# Designing a minibinder for the glycine cleavage system transcriptional repressor

The site on this Pseudomonadota protein, the glycine cleavage system transcriptional repressor, posed a problem of mixed chemistry. Its strands and loops set hydrophobic side chains among hydroxyl groups and charges, so a binder had to cover nonpolar surface while providing partners for polar groups it screened from water.

Target sequence: MENYLVVNILAENTNENIRKFSKLAKSSQCNVIDCHFKVMGQYLSAIFLFSGSWNAIAKMENMLAKLENECNIIIQKKRAEIEKLQADYMPYVIDIVGPGHANIMYDITDFIINSNLLIKKISTSTYEASQTGIKMFALHMIVHIPSNSSIATIRGEFTEFCDQFNLDTIMEPLK

The starting binder had 64 residues and laid two helices against the site.

Starting sequence: DEEEEEEKMRKIRAAFREALELLRQYRRRRAENGGGSSSSEEDSDNSVEILFRIYRAILARFMQ

Modelled complex:
């Protein structure tokens, strides 16, 4: 019987802390289904999806509790159910670029949600080249599109949305 | 003045659009050559950084 655990970790960005998290993955009798690790300034954040037997997950929960008590690390964990019979859909990559405006993140995500696309991942950043003095915005997104959808219609509507905001976009299948 | 600023913005947007197209072409070539599953997740995390690297190179060509 397969059990799942979602783990979210926030810690100071030190090699010591990185080693501790790597040891969890190494020492566990759980499988690491997914891991995302990101450094943001003096902090690091990691999210894991573990799977395993009930006993393996219980052991992981105990190890995490000990780690949090001993290391001044914030750990949140939650038992999860992974849907096996997902509706048919297609993964797509969306990139959006442009000079950006206030609330651009909300406007983009609101449009995507209202289009019945499932957001799986978002990464964004801004960059200001010294030669121009202008801050540019880039967004990278993975979405799941229902298989019964018209890709051409969605792409057209999304292109028109981006044009309204002086943004450029591409939308391609994820492979 | 105002026309000059619009022309500057148009060039900057064109440079960024070119960077986006080069990133798109890079991804397609990798997919055609049978890219591994590990590269797809790593590319997603690094896509914005790669995009800005390309953009900087294009700007250097246009802006001195």
């Amino acid at each position: 019987m397969e059990n799942y655990l979602v783990v979210n970790i926030l810690a100071e960005n030190t090699n010591e802390n990185i080693r501790k998290f790597s040891k969890l993955a190494k020492s566990s009798q759980c499988n690491v289904i997914d891991c995302h690790f990101k450094v943001m300034g003096q902090y690091l954040s990691a999210i894991f999806l573990f799977s395993g037997s009930w006993n393996a997950i219980a052991k992981m929960e105990n190890m995490l509790a000990k780690l949090e008590n001993e290391c001044n690390i914030i750990i949140q964990k939650k038992r999860a159910e992974i849907e096996k019979l997902q509706a048919d859909y297609m993964p797509y990559v969306i990139d959006i670029v442009g000079p950006g405006h206030a609330n651009i993140m909300y406007d983009i995500t609101d449009f995507i949600i209202n289009s019945n696309l499932l957001i799986k991942k978002i990464s964004t950043s801004t960059y200001e080249a010294s030669q121009t003095g202008i801050k540019m915005f880039a967004l990278h997104m993975i979405v799941h599109i229902p298989s019964n959808s018209s890709i051409a219609t969605i792409r057209g509507e999304f292109t028109e949305f981006c044009d309204q905001f002086n943004l450029d976009t591409i939308m391609e299948p994820l492979k | 003045d105002e026309e000059e600023e619009e022309e500057k913005m148009r060039k900057i947007r064109a440079a960024f659009r070119e960077a986006l197209e080069l990133l798109r072409q890079y991804r397609r070539r990798r997919a055609e050559n049978g890219g591994g599953s590990s590269s797809s997740e790593e590319d997603s995390d690094n896509s914005v950084e790669i995009l800005f690297r390309i953009y900087r190179a294009i700007l250097a060509r246009f802006m001195q």

All structures and binding outcomes here were computed predictions, and none came from an assay. A script chose the binder substitutions, and each mutant was built from and compared with the working design, the best so far.

1. The first mutant combined E41Y, V48R and Y55W. In the binder's second helix, Val48 lay against target Ser123, Ser125 and Ala138, and Tyr55 against target Tyr127 and Met136; loop residue Glu41 had no steady partner. The modelled interface deteriorated sharply, leaving no reliable placement. Arginine may have been too long for valine's space, although its effect was not isolated.

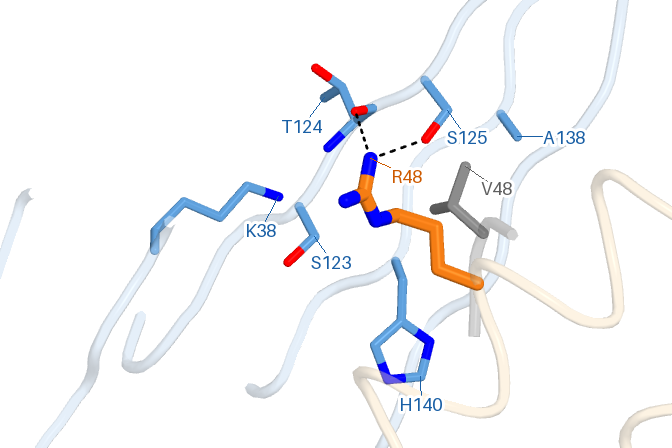
V48R is shown near target Ser123, Ser125 and Ala138, with the old side chain gray, the new one orange and target residues blue. In every panel, a dashed line is a polar contact in that particular model; the text goes by what most predictions agree on, which may be fewer bonds.

2. K8L and S44D changed both helices. Binder Lys8 had touched target Thr132 and hydrogen-bonded to its backbone, while Ser44 had hydrogen-bonded to target His140. The pair was predicted to be very harmful. The binder's position became uncertain, so no new contacts were available to explain why.

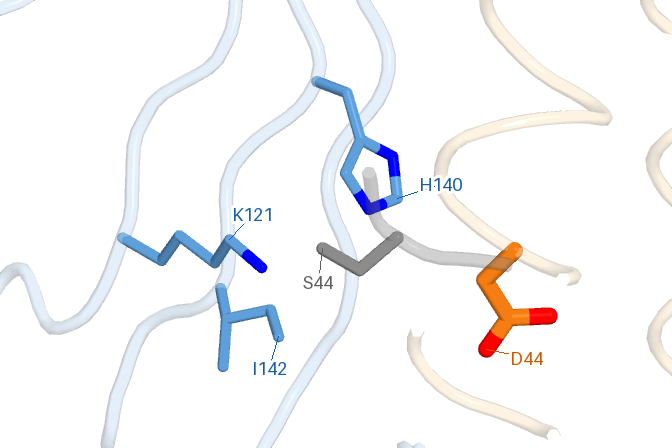
S44D is overlaid on the earlier pose beside target Lys121, His140 and Ile142.

3. Next came L20V and M63N. From the binder's first helix, Leu20 spanned target Asp95, Val97, Asp168, Thr169 and Ile170; near the chain's end, Met63 met target Gln131. The modelled interface deteriorated badly, and no trustworthy arrangement emerged. The shorter valine perhaps could not cover leucine's patch, though the loss of methionine may also have mattered.

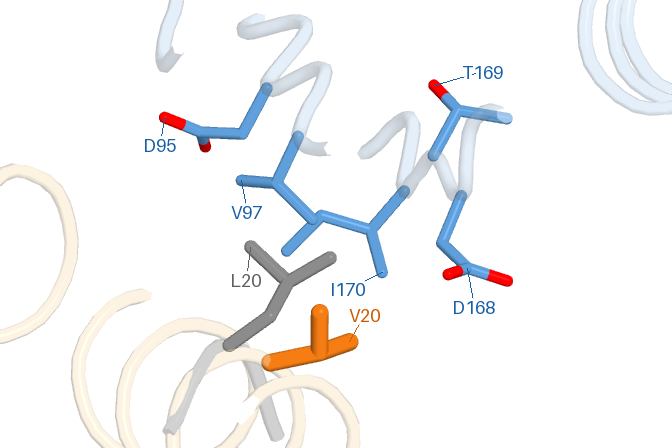
L20V is superimposed on the earlier pose near target Asp95, Val97 and Ile170.

4. This mutant carried F16L and E41S. In the binder's first helix, Phe16 rested on target Val97, Met136 and Phe137, whereas Glu41 made no lasting contact. Together they were predicted to be harmful. Binder Leu16 kept target Val97 and Met136 but exchanged Phe137 for Gly98. The binder's Ser41 backbone hydrogen-bonded to target Lys121, and its Leu51 reached target Val97. Leucine may have given up aromatic packing without offering any polar interaction in return.

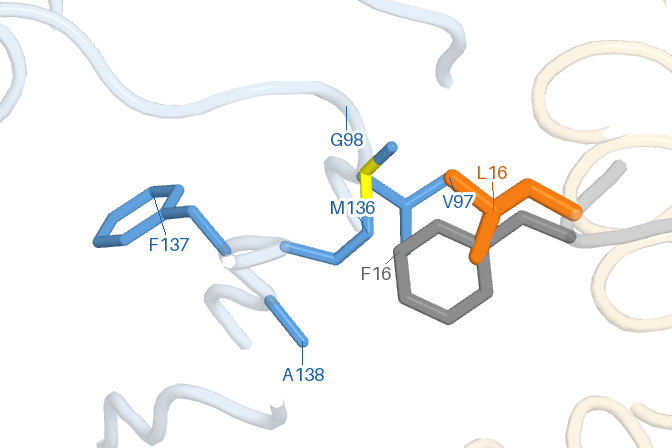
F16L appears with target Val97, Gly98, Met136 and Phe137.

5. I12M was paired with S47K. Binder Ile12 nestled among target Thr132, Ile134 and Met136, and Ser47 adjoined target His140. A large deterioration of the modelled interface followed, with no dependable pose. Flexible methionine might have fitted less snugly, or lysine might have crowded the histidine.

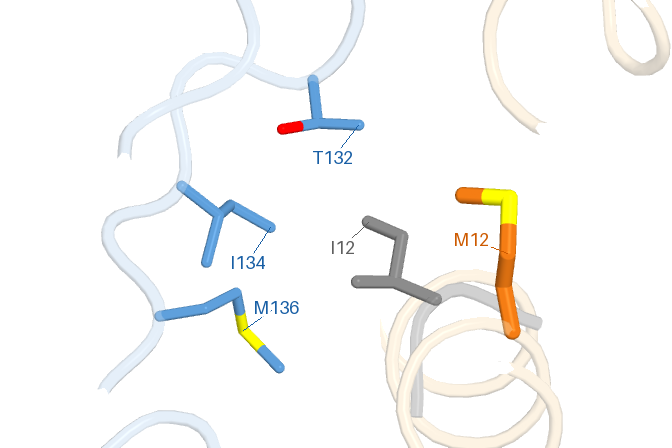
I12M is laid onto the earlier pose beside target Thr132, Ile134 and Met136.

6. R13N and D45G replaced charged residues. Binder Arg13 had formed a salt bridge with target Asp168 and a hydrogen bond to the Asn166 backbone; binder Asp45 had paired with target Lys121. The combination was predicted to be severely harmful, and the complex was poorly defined. Lost charge pairing was a plausible cause, as was glycine loosening the second helix.

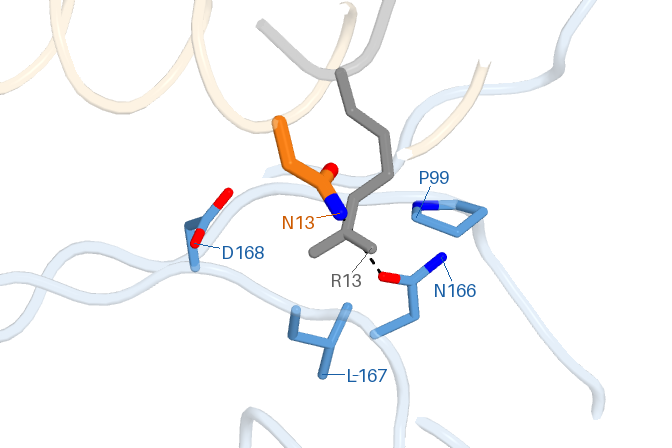
R13N is drawn with target Pro99, Asn166 and Asp168.

7. K8F, R27T and S44A were made together. Binder Lys8 hydrogen-bonded to the target's Thr132 backbone, Arg27 formed a salt bridge with target Asp95, and both Arg27 and Ser44 hydrogen-bonded to target His140. The modelled interface deteriorated greatly, and the binder could not be placed with confidence. The replacements probably could not maintain this polar network, threonine having neither arginine's reach nor its charge.

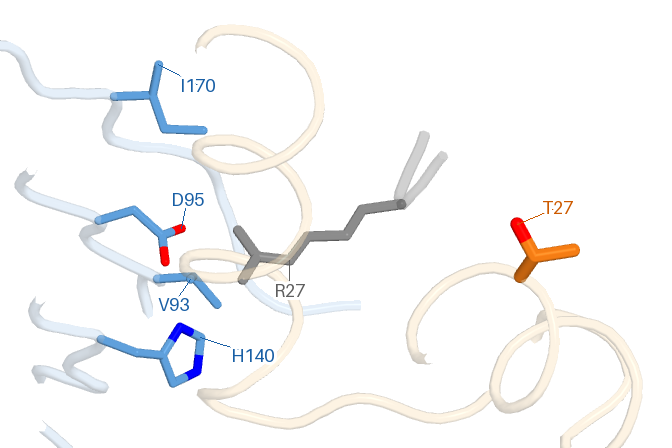
R27T is overlaid on the earlier pose near target Asp95 and His140.

8. S44D returned alongside V48N, both in the second helix. Binder Ser44 had hydrogen-bonded to target His140, and Val48 had covered target Ser123, Ser125 and Ala138. The modelled interface improved, and this mutant became the working design. Binder Asp44 retained the hydrogen bond and added a salt bridge to target Lys121. Asn48 stayed against target Ser125 and Ala138 while hydrogen-bonding to the Ser123 backbone. Elsewhere, binder Ala31 met target Lys175, and Ser47 hydrogen-bonded to target His140. A compact amide seemed suited to a strand with accessible backbone groups. Given mutant 2, however, the effect of S44D could not be judged apart from its companions.

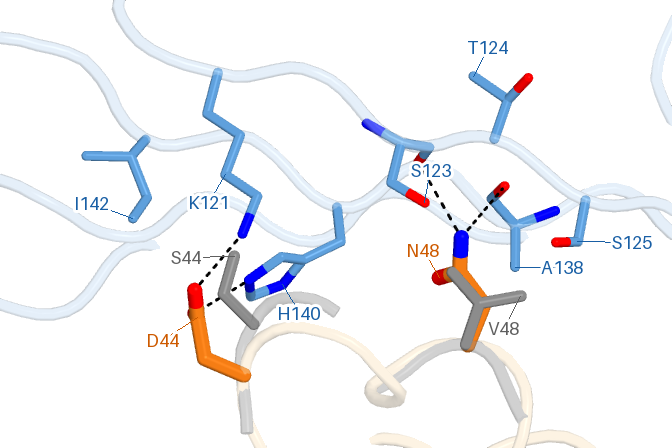
V48N and S44D are shown with target Lys121, Ser123, Ser125 and His140.

9. R24D and R56V replaced an arginine in each helix. Binder Arg24 lay on target Ile170 and paired with target Glu172, while Arg56 leaned on target Tyr127. This was predicted to be highly harmful, with no credible pose. Aspartate at position 24 would face a like charge, so repulsion was a likely contributor.

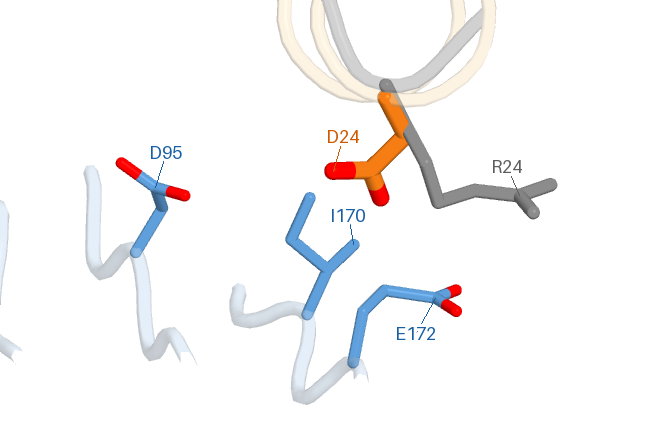
R24D is superimposed on the earlier pose beside target Asp95, Ile170 and Glu172.

10. R13T came with Q64Y. Binder Arg13 touched target Asn166 and formed a salt bridge with target Asp168; the terminal Gln64 had no regular partner. The modelled interface deteriorated steeply and lost its defined geometry. As in mutant 6, a short neutral residue had replaced arginine, suggesting a need for its charge or length.

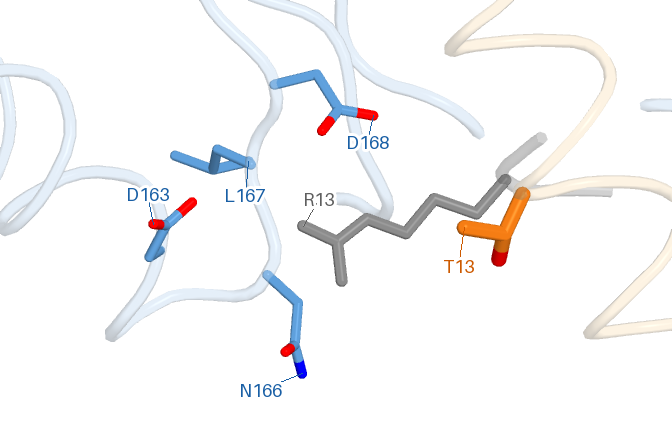
R13T appears near target Asp163, Asn166 and Asp168.

11. The next mutant contained R13L, R28H and Y55S. Binder Arg13 and Arg28 paired with target Asp168 and Glu172 respectively, and Tyr55 contacted target Tyr127 and Met136. These were predicted to be very harmful together, leaving the binding mode unresolved. Weaker charge pairing and lost aromatic packing could both have contributed.

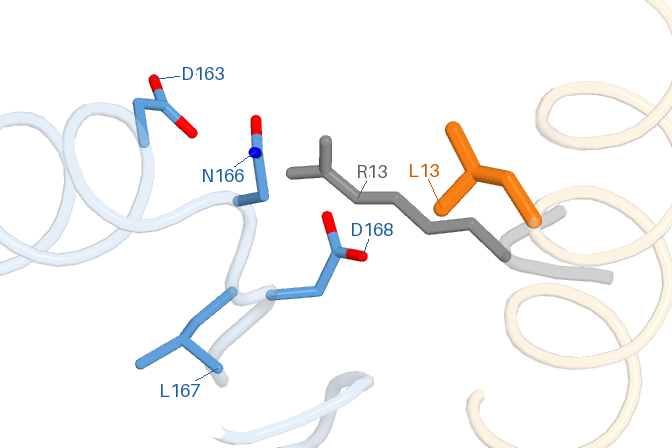
R13L is laid onto the earlier pose with target Asp163, Asn166 and Asp168.

12. F16N, N46G and F52L followed. Binder Phe16 now sat on target Val97, Gly98 and Met136. In the second helix, Asn46 had no steady contact, and Phe52 covered target Ser125, Thr126, Tyr127 and Ala138. The set was predicted to be helpful and was carried forward. Binder Asn16 still touched target Val97 and hydrogen-bonded to target Asp168 and the Asn166 backbone, while Leu52 kept target Ser125 and Ala138. Among other shifts, binder Arg13 gained a salt bridge to target Asp163, while Ile12 left target Thr132 and the recent Ala31 contact and Ser47 hydrogen bond disappeared. Unlike leucine in mutant 4, asparagine may have repaid the lost ring with hydrogen bonds, though no single substitution could take the credit.

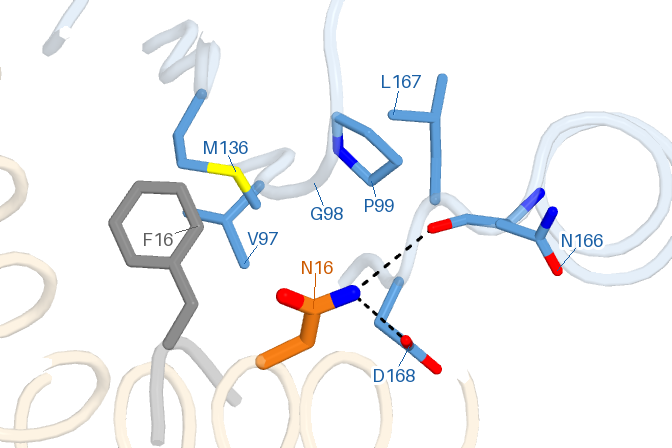
F16N is drawn among target Val97, Met136, Asn166 and Asp168.

13. K8L was combined with I54F. Binder Lys8 by then rested against target Ile134, and Ile54 in the second helix had no consistent target partner. The modelled interface improved, so both entered the working design. Binder Leu8 settled against target Thr132, possibly favoring its methyl group, while Phe54 made no steady contact. Binder Tyr55 regained target Tyr127, and Met63 lost target Thr132. K8L and S44D, predicted to be very harmful in mutant 2, now coexisted, which suggested that their effect depended on the surrounding sequence.

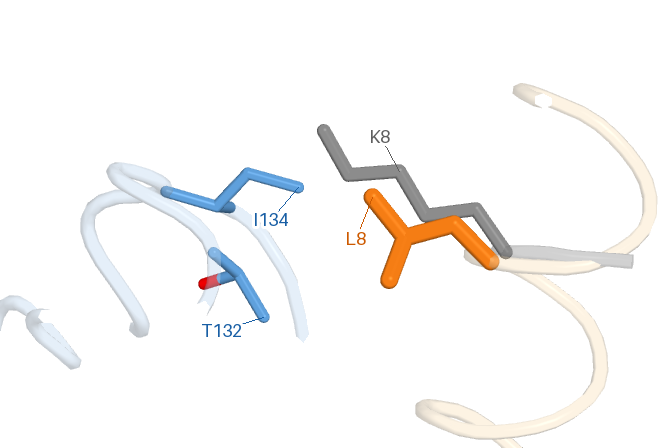
K8L is shown beside target Thr132 and Ile134.

14. S37G and R53A altered the binder's connecting loop and second helix, where neither Ser37 nor Arg53 steadily engaged the target. They were predicted to be harmless but offered no clear gain and were not kept. The replacements also lacked stable contacts, which probably explained the result.

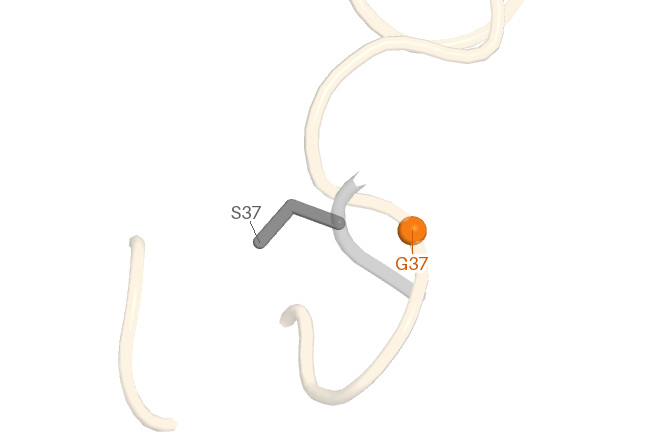
S37G is shown with no target residue close enough to draw.

15. D1G accompanied R53A. Neither the binder's terminal Asp1 nor Arg53 had a lasting target contact. The modelled interface was about as good as before, and the working design stood. The new residues remained unengaged. Binder Asp43 reached target Ile142 and Glu49 hydrogen-bonded to target Ser125, apparently to little effect.

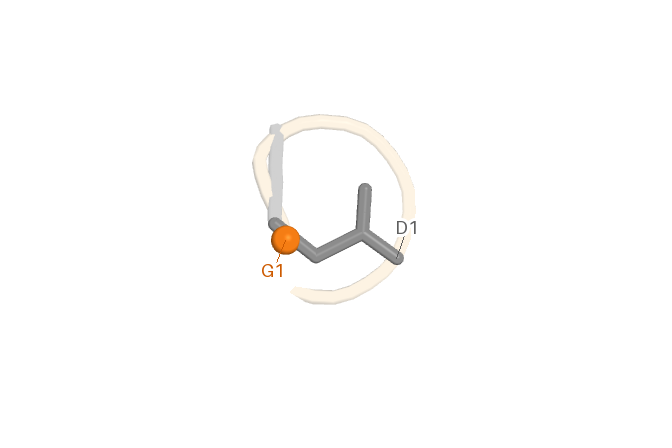
D1G appears without any target residue in drawing range.

16. D1G was tried with L22R in the first helix. Binder Asp1 and Leu22 both lacked steady target partners. The pair was predicted to be essentially neutral and was not adopted. Neither replacement gained a contact, so these positions presumably lay outside the binding surface.

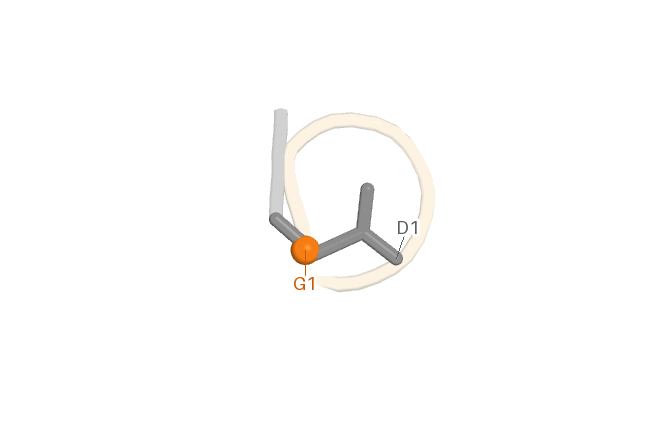
The close-up shows D1G, with the target too distant to be drawn.

The best design overall was mutant 13, carrying K8L, F16N, S44D, N46G, V48N, F52L and I54F. Its interface was confidently modelled and greatly improved over the start.

Final sequence: DEEEEEELMRKIRAANREALELLRQYRRRRAENGGGSSSSEEDDDGSNEILLRFYRAILARFMQ

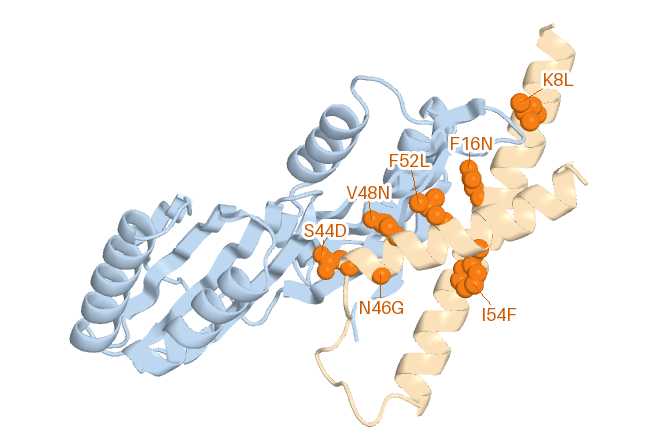
The whole final complex is shown with the target pale blue, the binder pale orange and side chains that differ from the start as orange spheres.

The predictions favored long, positive side chains along the binder's first helix: Arg13 against target Asp163 and Asp168, Arg17 against target Asp168, Arg24 and Arg28 against target Glu172, and Arg27 against target Asp95. Hydrophobic packing complemented them, with binder Leu20 and Leu51 on target Val97, Ile12 and Tyr55 on target Met136, Leu52 and Tyr55 on target Tyr127, and Leu8 and Leu59 on target Thr132. Compact polar residues were favored where partners lay within reach: binder Asn16 by target Asp168, Asp44 by target Lys121, and Asn48 by the backbone of target Ser123 and His140.

The predictions argued against neutralizing or reversing the interface arginines, shortening binder Leu20, replacing Tyr55, or putting long positive side chains at binder positions 47 and 48. Changes confined to positions without target contacts made little difference. Because every mutant combined substitutions, each preference for a single position remained an inference.